# Side-chain changes in a minibinder against a Tistrella transcriptional regulator

The target is a transcriptional regulatory protein from Tistrella, possibly a single domain of it. The site consists of short strands, loops and the edges of neighboring helices, where aromatic and proline side chains lie among acidic ones.

Target sequence: MPTSIEHNVAYIAARVARHLERDLEEALRPEKIPVSTARVLALLADDQGRPMSELADAVLVDPPTMTKMIDRLVSQSLVFRAPDPDDRRRVLIFMAPRGEELWQRIAPAIARQQQRIEAAMGTADLNRLCRMLDDLTRA

Starting binder, 75 residues: MEELKKLIRKAMEAIEEKKPKSELFKYLRQIMKLVDENGLSEDEFIEIVGGFVTDEKQAEIAEYIISVVYDARHA

Computed backbone of the complex, before any changes:
Amino acid sequence: MPTSIEHNVAYIAARVARHLERDLEEALRPEKIPVSTARVLALLADDQGRPMSELADAVLVDPPTMTKMIDRLVSQSLVFRAPDPDDRRRVLIFMAPRGEELWQRIAPAIARQQQRIEAAMGTADLNRLCRMLDDLTRA
Amino acid sequence: MEELKKLIRKAMEAIEEKKPKSELFKYLRQIMKLVDENGLSEDEFIEIVGGFVTDEKQAEIAEYIISVVYDARHA
Repeated sequence: MPTSIEHNVAYIAARVARHLERDLEEALRPEKIPVSTARVLALLADDQGRPMSELADAVLVDPPTMTKMIDRLVSQSLVFRAPDPDDRRRVLIFMAPRGEELWQRIAPAIARQQQRIEAAMGTADLNRLCRMLDDLTRA
Repeated sequence: MEELKKLIRKAMEAIEEKKPKSELFKYLRQIMKLVDENGLSEDEFIEIVGGFVTDEKQAEIAEYIISVVYDARHA
């Protein structure tokens, strides 16, 4: 098979990511927050607290960028920093009450996007796709 | 007031008993919300939490709780 750009997996992945991100941007427009903020809140929604490095890896940004993002979210009272009570040298990031309220307003939109994808592809095919994409990160 | 005191007691116990962080920070978020809703100053909150302190260990725990609750107000 010819390896035209439209069949190149890196190109297809980039197109899919751009499409899904723009869809989320539209859904988040009433709250006027970037998708990156929504992703941080989603990662913090389990109330476990996360170190800065873990958030940076999960949101796919470098550490200085994540530091600036967290500083801004703290200034907006959406998240807060706290030393780990079991290891005061470790600083964890948590969702603040205002961040929890924002998360509750935006989480349905994020869930609807995933639900639409699942409806379009079927659960089995979506799970297979996710596994294949995850395997690519090891290729 | 009594709800706030209950939550402070639960947060201090969670730290003393090393309960899961998710439980501790659930209480701390509820405390933050009540403090904001009632317009409590940091000095007023310190006075309330100080009422729970009977030893040096509890003083350290109280200081931790105060710093987390009021640090959320700073950039």

All structures and binding changes described here are computed, not measured.

The starting binder engages through helices 2 and 4. Its Phe25, Met32, Val68 and Ala72 gather around target Phe80, while its Tyr64 meets target Pro83. Binder Lys21 forms salt bridges with target Asp84 and Asp86, and binder Arg29 with target Asp47 and Glu100. All changes are made in the binder, and the starting design is the first running best.

## 1. S22L/Y64L

With S22L/Y64L introduced, the predicted affinity for the target falls. Leu22 touches target Asp47 as serine did. Leu64 still meets target Pro83 but, lacking a hydroxyl, gives up tyrosine's hydrogen bond to that backbone, along with the contact with target Arg88. Binder Arg29 also loses its salt bridge to target Glu100. These polar losses may explain the drop, and neither change is kept.

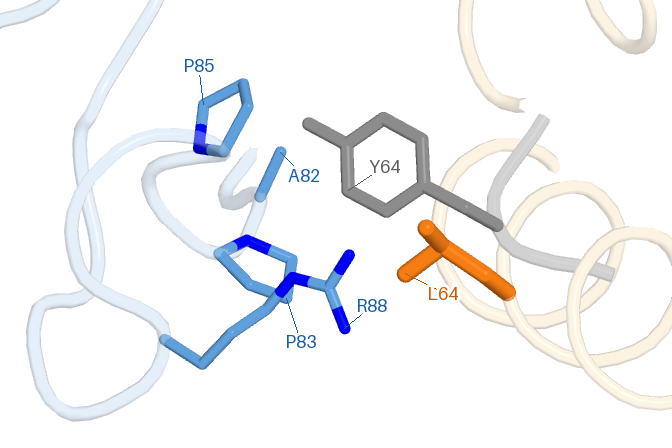
Y64L near target Pro83 and Arg88, with the old side chain gray, the new one orange and target residues blue. These views use one predicted model apiece and draw its polar contacts as dashes; the description keeps to bonds found in a majority of the models.

## 2. K26R/A75Q

For binding to the target, K26R/A75Q is predicted to be beneficial. Lys26 had no persistent contact, whereas Arg26 forms a salt bridge with target Asp47. At the binder's end, Ala75 touched target Ser75, while Gln75 reaches target Val74 and Phe80 and hydrogen-bonds to the Arg81 backbone. Binder Ser22 adds a backbone hydrogen bond to target Asp47, and binder Lys33 pairs with target Glu101. Either change could be responsible, and both enter the running best.

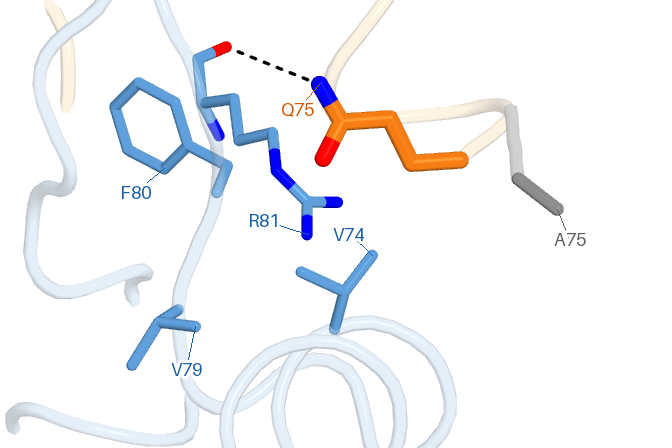
A75Q near target Val74, Phe80 and Arg81, with the old binder laid onto the new pose.

## 3. K21L/R26A/Q75R

The computed binding outcome for K21L/R26A/Q75R, compared with the running best, is a loss. Leu21 stays against target Asp84 and Pro85 but cannot make lysine's salt bridges. Ala26 gives up target Asp47, and Arg75 holds none of glutamine's contacts. New charge pairs, binder Lys18 with target Asp86 and binder Asp36 with target Arg98, apparently do not compensate.

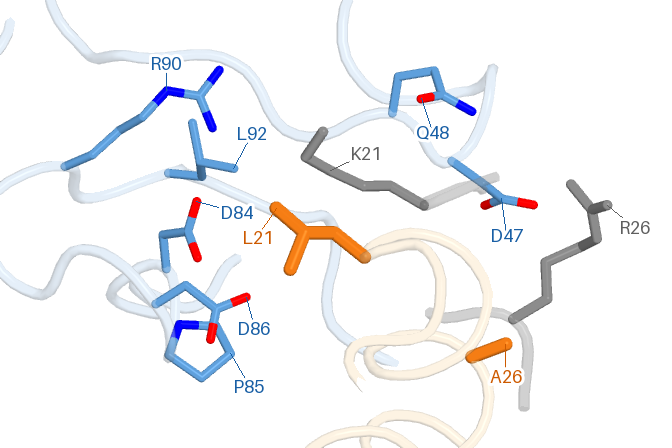
K21L and R26A with target Asp47, Asp84, Pro85 and Asp86.

## 4. K21A

The K21A variant looks, in the prediction, like a worse binder than the running best. Lysine laid its chain along target Pro85 and Leu92 and offered its charge to target Asp84 and Asp86. Alanine does neither, and the pose shifts. Binder Lys18 picks up target Asp86, yet this acidic loop still seems to favor a long, positive side chain at position 21.

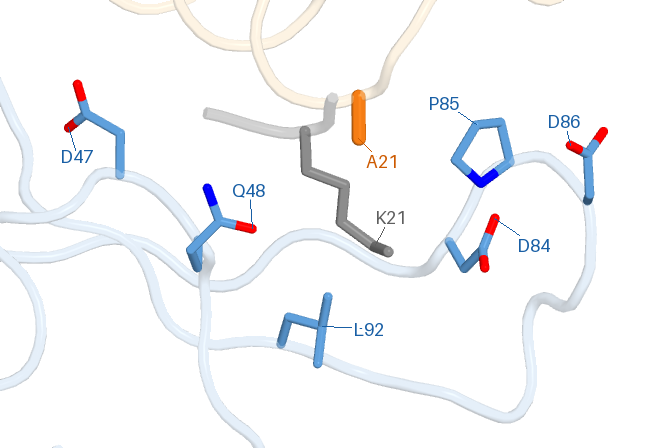
K21A beside target Asp84, Pro85, Asp86 and Leu92.

## 5. F25L/Y64P

Carrying F25L/Y64P, the binder forms a predicted interaction far weaker than that of the running best. No reliable pose emerges, so the new contacts are unknown. The changes remove the Phe25 ring from target Phe80, Ala82, Pro85 and Phe94, and the Tyr64 hydrogen bond from target Pro83. Proline may also disrupt helix 4, since it lacks a backbone NH.

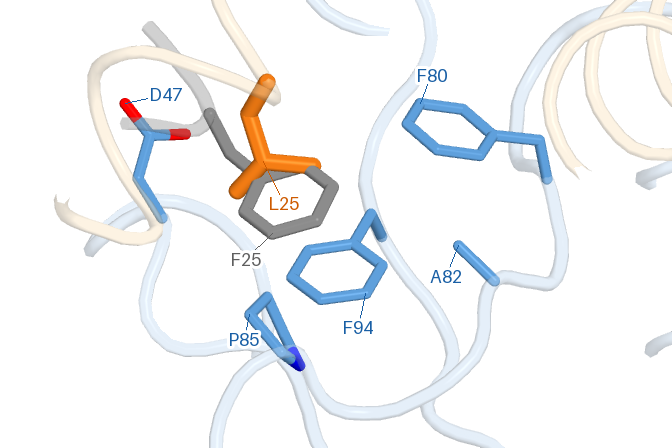
F25L with target Phe80, Ala82, Pro85 and Phe94.

## 6. Q75L

With Q75L introduced, the modelled affinity holds about steady. Leucine keeps neither glutamine's contacts with target Val74 and Phe80 nor its hydrogen bond to the target Arg81 backbone. These interactions therefore seem to be worth little, perhaps because a terminal residue is mobile. The running best retains Gln75.

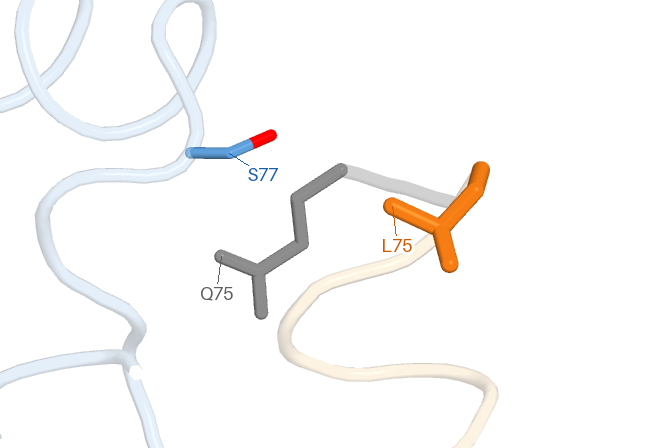
Q75L near target Ser77, with the old binder laid onto the new pose.

## 7. R29A

For binding to the target, R29A is predicted to be detrimental. Arginine bridged target Asp47 and Glu100, hydrogen-bonded to the Met95 backbone and lay along Ala96 and Pro97. Alanine touches only target Phe80, and the pose shifts, parting binder Ser22 from target Asp47. Arginine's reach and charge probably help fix helix 2 between the acidic residues.

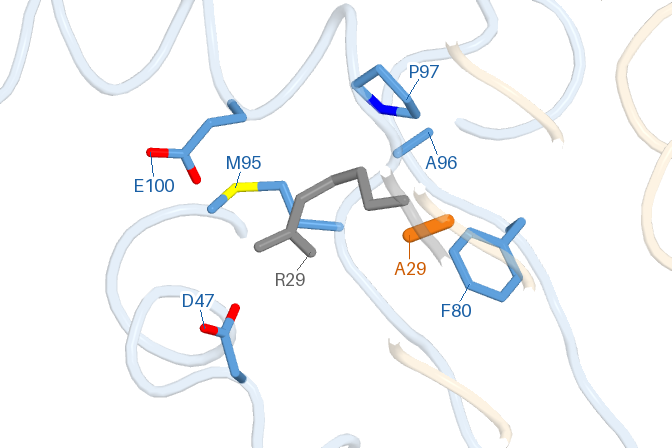
R29A with target Asp47, Phe80, Met95, Pro97 and Glu100.

## 8. F25R

The predicted binding outcome for F25R, set against the running best, is a wash. Arginine leaves target Ala82 and Pro85 but stays against Phe80 and Phe94 and adds a salt bridge to target Asp47. Binder Lys21 loses several contacts, while binder Lys18 and Asp36 gain salt bridges. A long side chain with a flat, charged tip can apparently trade some nonpolar contact for charge pairing here. Phe25 stays.

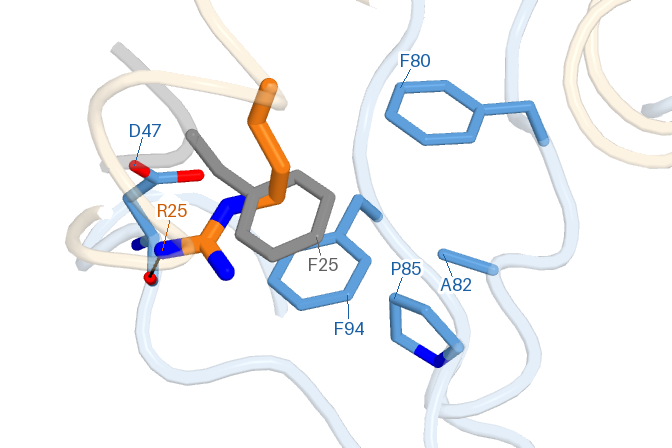
F25R with target Asp47, Phe80 and Phe94.

## 9. F25I/Y64D

The F25I/Y64D variant is modelled as a worse binder than the running best. Ile25 reaches target Phe80 and Phe94 but not Ala82 or Pro85. Asp64 gains a salt bridge to target Arg88 while losing tyrosine's hold on target Pro83 and Pro85. The pose shifts, and binder Lys21 leaves target Asp86. Reduced cover of the target's prolines is a plausible cost, though the changes cannot be judged separately.

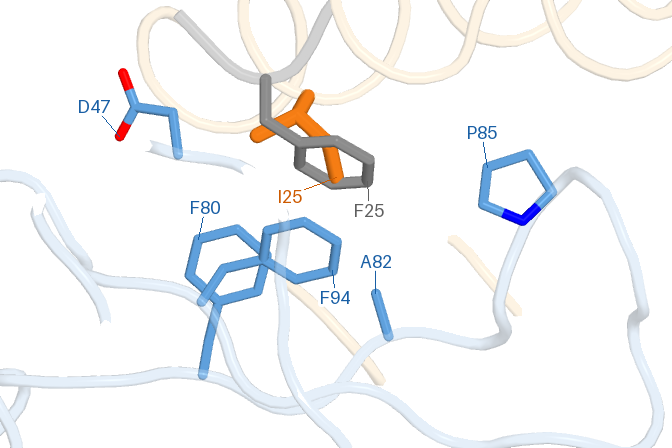
F25I with target Phe80, Ala82, Pro85 and Phe94.

## 10. F25M/M32F/Y64S

Carrying F25M/M32F/Y64S, the binder is expected to interact far more weakly than the running best. Its placement is too uncertain to assign contacts. The aromatic rings at binder positions 25 and 64 are gone, and a rigid ring replaces the flexible Met32 that lay against target Phe80 and Pro97. Lost contact, crowding or both could be at work.

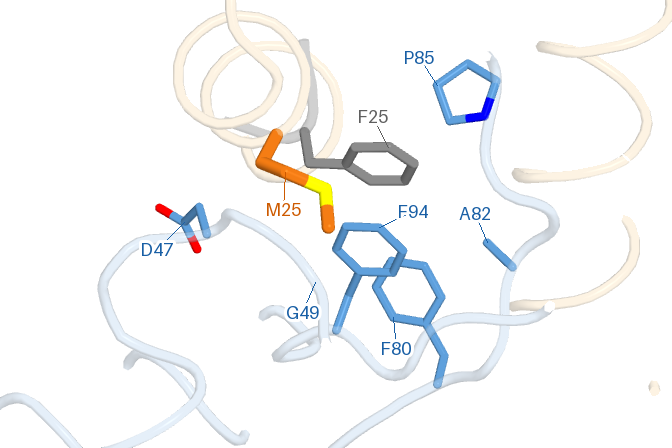
F25M near target Phe80 and Phe94, with the variant laid onto the earlier design's pose.

## 11. L28I

With L28I introduced, the predicted affinity rises. Neither leucine nor isoleucine makes lasting contact with the target, and binder Lys33 even loses its salt bridge to target Glu101, so the contacts do not explain the gain. The altered branching might adjust how helix 2 sits within the binder. Ile28 joins the running best.

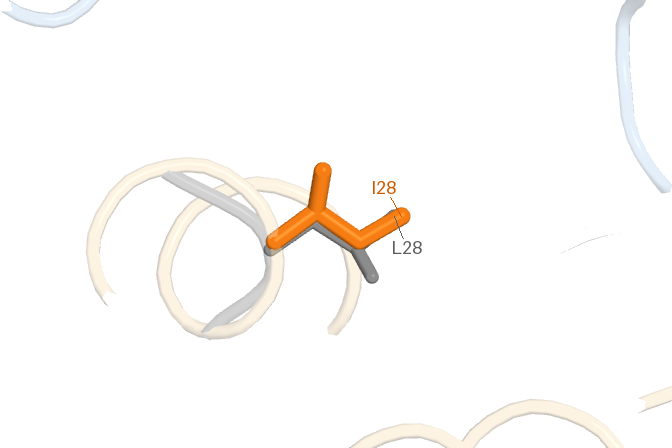
L28I, with no target residue close enough to be drawn.

## 12. M32I/S67M/D71N

For binding to the target, M32I/S67M/D71N is computed to be beneficial. Ile32 meets target Phe80 and Pro97 as methionine did. Met67 reaches target Pro83, which serine did not, and Asn71 grazes target Arg81 where aspartate had no regular contact. Added nonpolar cover on the proline and a less flexible side chain at position 32 could both help. All three changes are carried forward together.

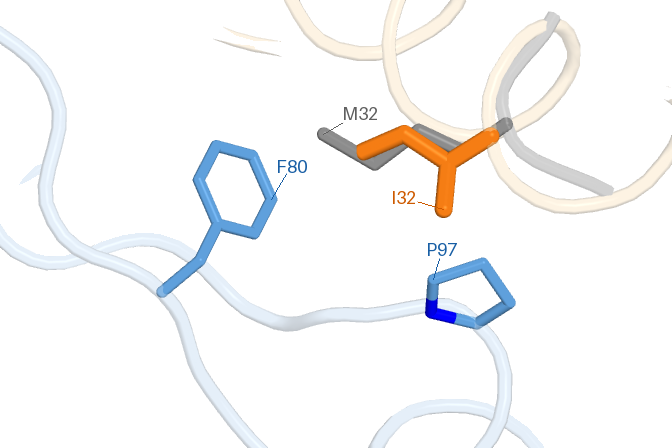
M32I against target Phe80 and Pro97.

## 13. F25L/A72G

The modelled binding outcome for F25L/A72G, relative to the running best, is a large loss. Leu25 keeps target Phe80 and Phe94 but misses Ala82 and Pro85. Gly72 no longer meets target Phe80 and only brushes target Val74 and Ser75. The pose shifts, and binder Lys21 loses much of its hold on the acidic loop. Both changes shrink the nonpolar face, and glycine may also loosen helix 4.

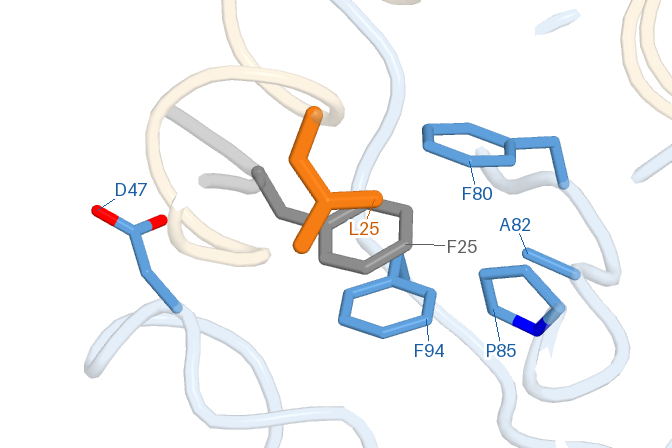
F25L with target Phe80, Ala82, Pro85 and Phe94.

## 14. I32M/D55S/Q75A

The I32M/D55S/Q75A variant looks like a worse binder than the running best in the prediction. Met32 touches the same target residues as isoleucine, and position 55 remains away from the interface. Ala75 gives up target Val74 and Arg81, and binder Ala72 loses target Phe80. Since Q75L shed glutamine's contacts without a clear penalty, their loss is a doubtful explanation, and the cause stays unresolved.

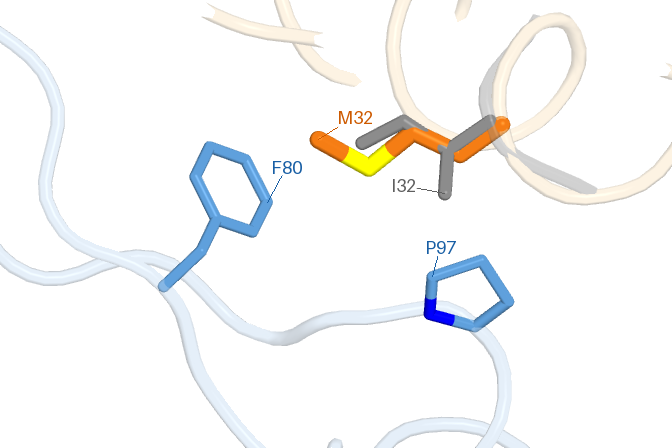
I32M against target Phe80 and Pro97.

## 15. R26Y/R29H/K33R

Carrying R26Y/R29H/K33R, the binder forms a computed interaction far weaker than that of the running best. Tyr26 loses arginine's contact with target Asp47. His29 touches target Pro97 and hydrogen-bonds to the Met95 backbone but, being shorter and largely uncharged, makes no salt bridge to target Asp47 or Glu100. Arg33 meets target Pro97 as lysine did. Removing positive charge from this acidic patch is a likely contributor, consistent with R29A.

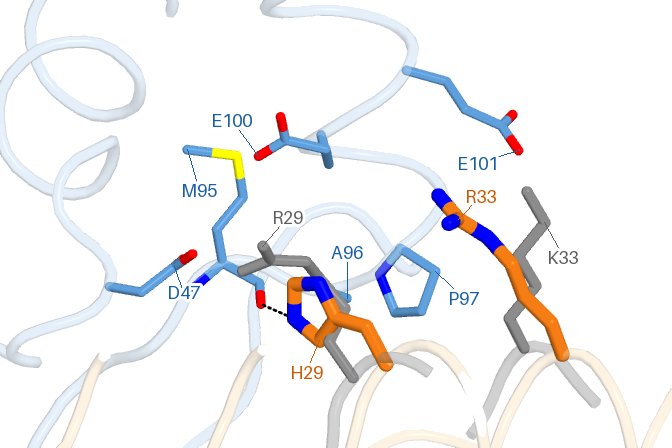
R29H and K33R with target Asp47, Met95, Pro97 and Glu100.

## 16. R29E/K33R

With R29E/K33R introduced, the predicted affinity falls sharply. Glu29 retains only target Pro97 and puts a negative charge where arginine paired with target Asp47 and Glu100. Arg33 makes only glancing contact with target Pro97. Binder Lys21 also loses its close fit against target Asp84, and binder Phe25 leaves target Ala82. Charge repulsion is a reasonable inference, although K33R is never tested alone.

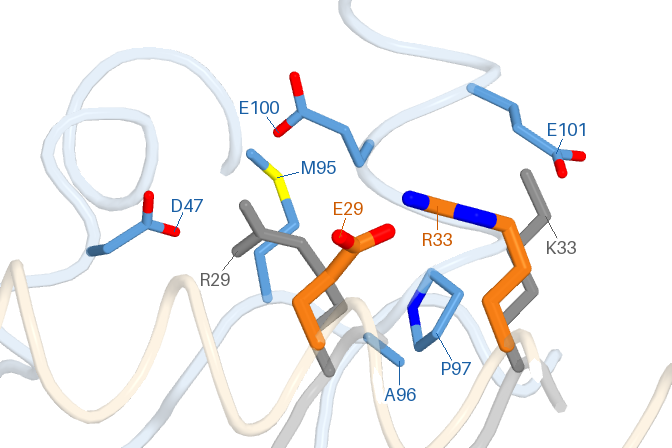
R29E and K33R with target Asp47, Pro97 and Glu100.

## 17. E16A

For binding to the target, E16A is predicted to be neutral. Position 16 lies in binder helix 1, and neither glutamate nor alanine engages the target, which probably explains the indifference. The running best keeps Glu16.

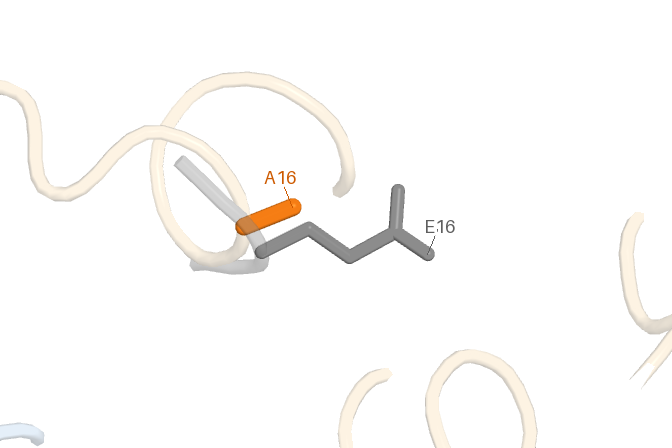
E16A, with no target residue near enough to be shown.

## The best design and what the target favors

The best design is variant 12, which differs from the start by K26R/L28I/M32I/S67M/D71N/A75Q. Its predicted binding is far better than that of the starting design, and its interface is modelled with confidence.

Final sequence: MEELKKLIRKAMEAIEEKKPKSELFRYIRQIIKLVDENGLSEDEFIEIVGGFVTDEKQAEIAEYIIMVVYNARHQ

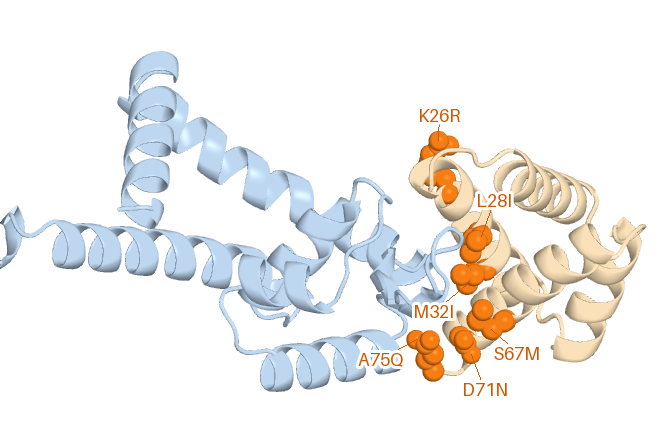
The whole final complex, with the target pale blue, the binder pale orange and side chains that differ from the start as orange spheres.

The predictions favor a nonpolar center flanked by long, positive side chains. The clearest evidence is for binder Lys21, facing target Asp84 and Asp86, and binder Arg29, facing target Asp47 and Glu100, since alanine at either position alone weakens predicted binding. Binder Arg26 beside target Asp47 fits this pattern, though it is never isolated.

In the center, binder Phe25 spans target Phe80, Ala82, Pro85 and Phe94, with arginine a comparable alternative. Binder Ile32, Val68 and Ala72 complete the cover of target Phe80, while binder Tyr64 and Met67 meet target Pro83, the tyrosine adding a hydrogen bond to its backbone. Isoleucine is favored over leucine at binder position 28 without direct contact, and positions 16 and 75 each tolerate a nonpolar replacement.

The predictions argue against short, neutral or acidic side chains in place of binder Lys21 and Arg29. They also discourage replacing Tyr64, putting leucine, isoleucine or methionine at position 25, and introducing proline or glycine into helix 4, although these cautions rest only on variants with several changes.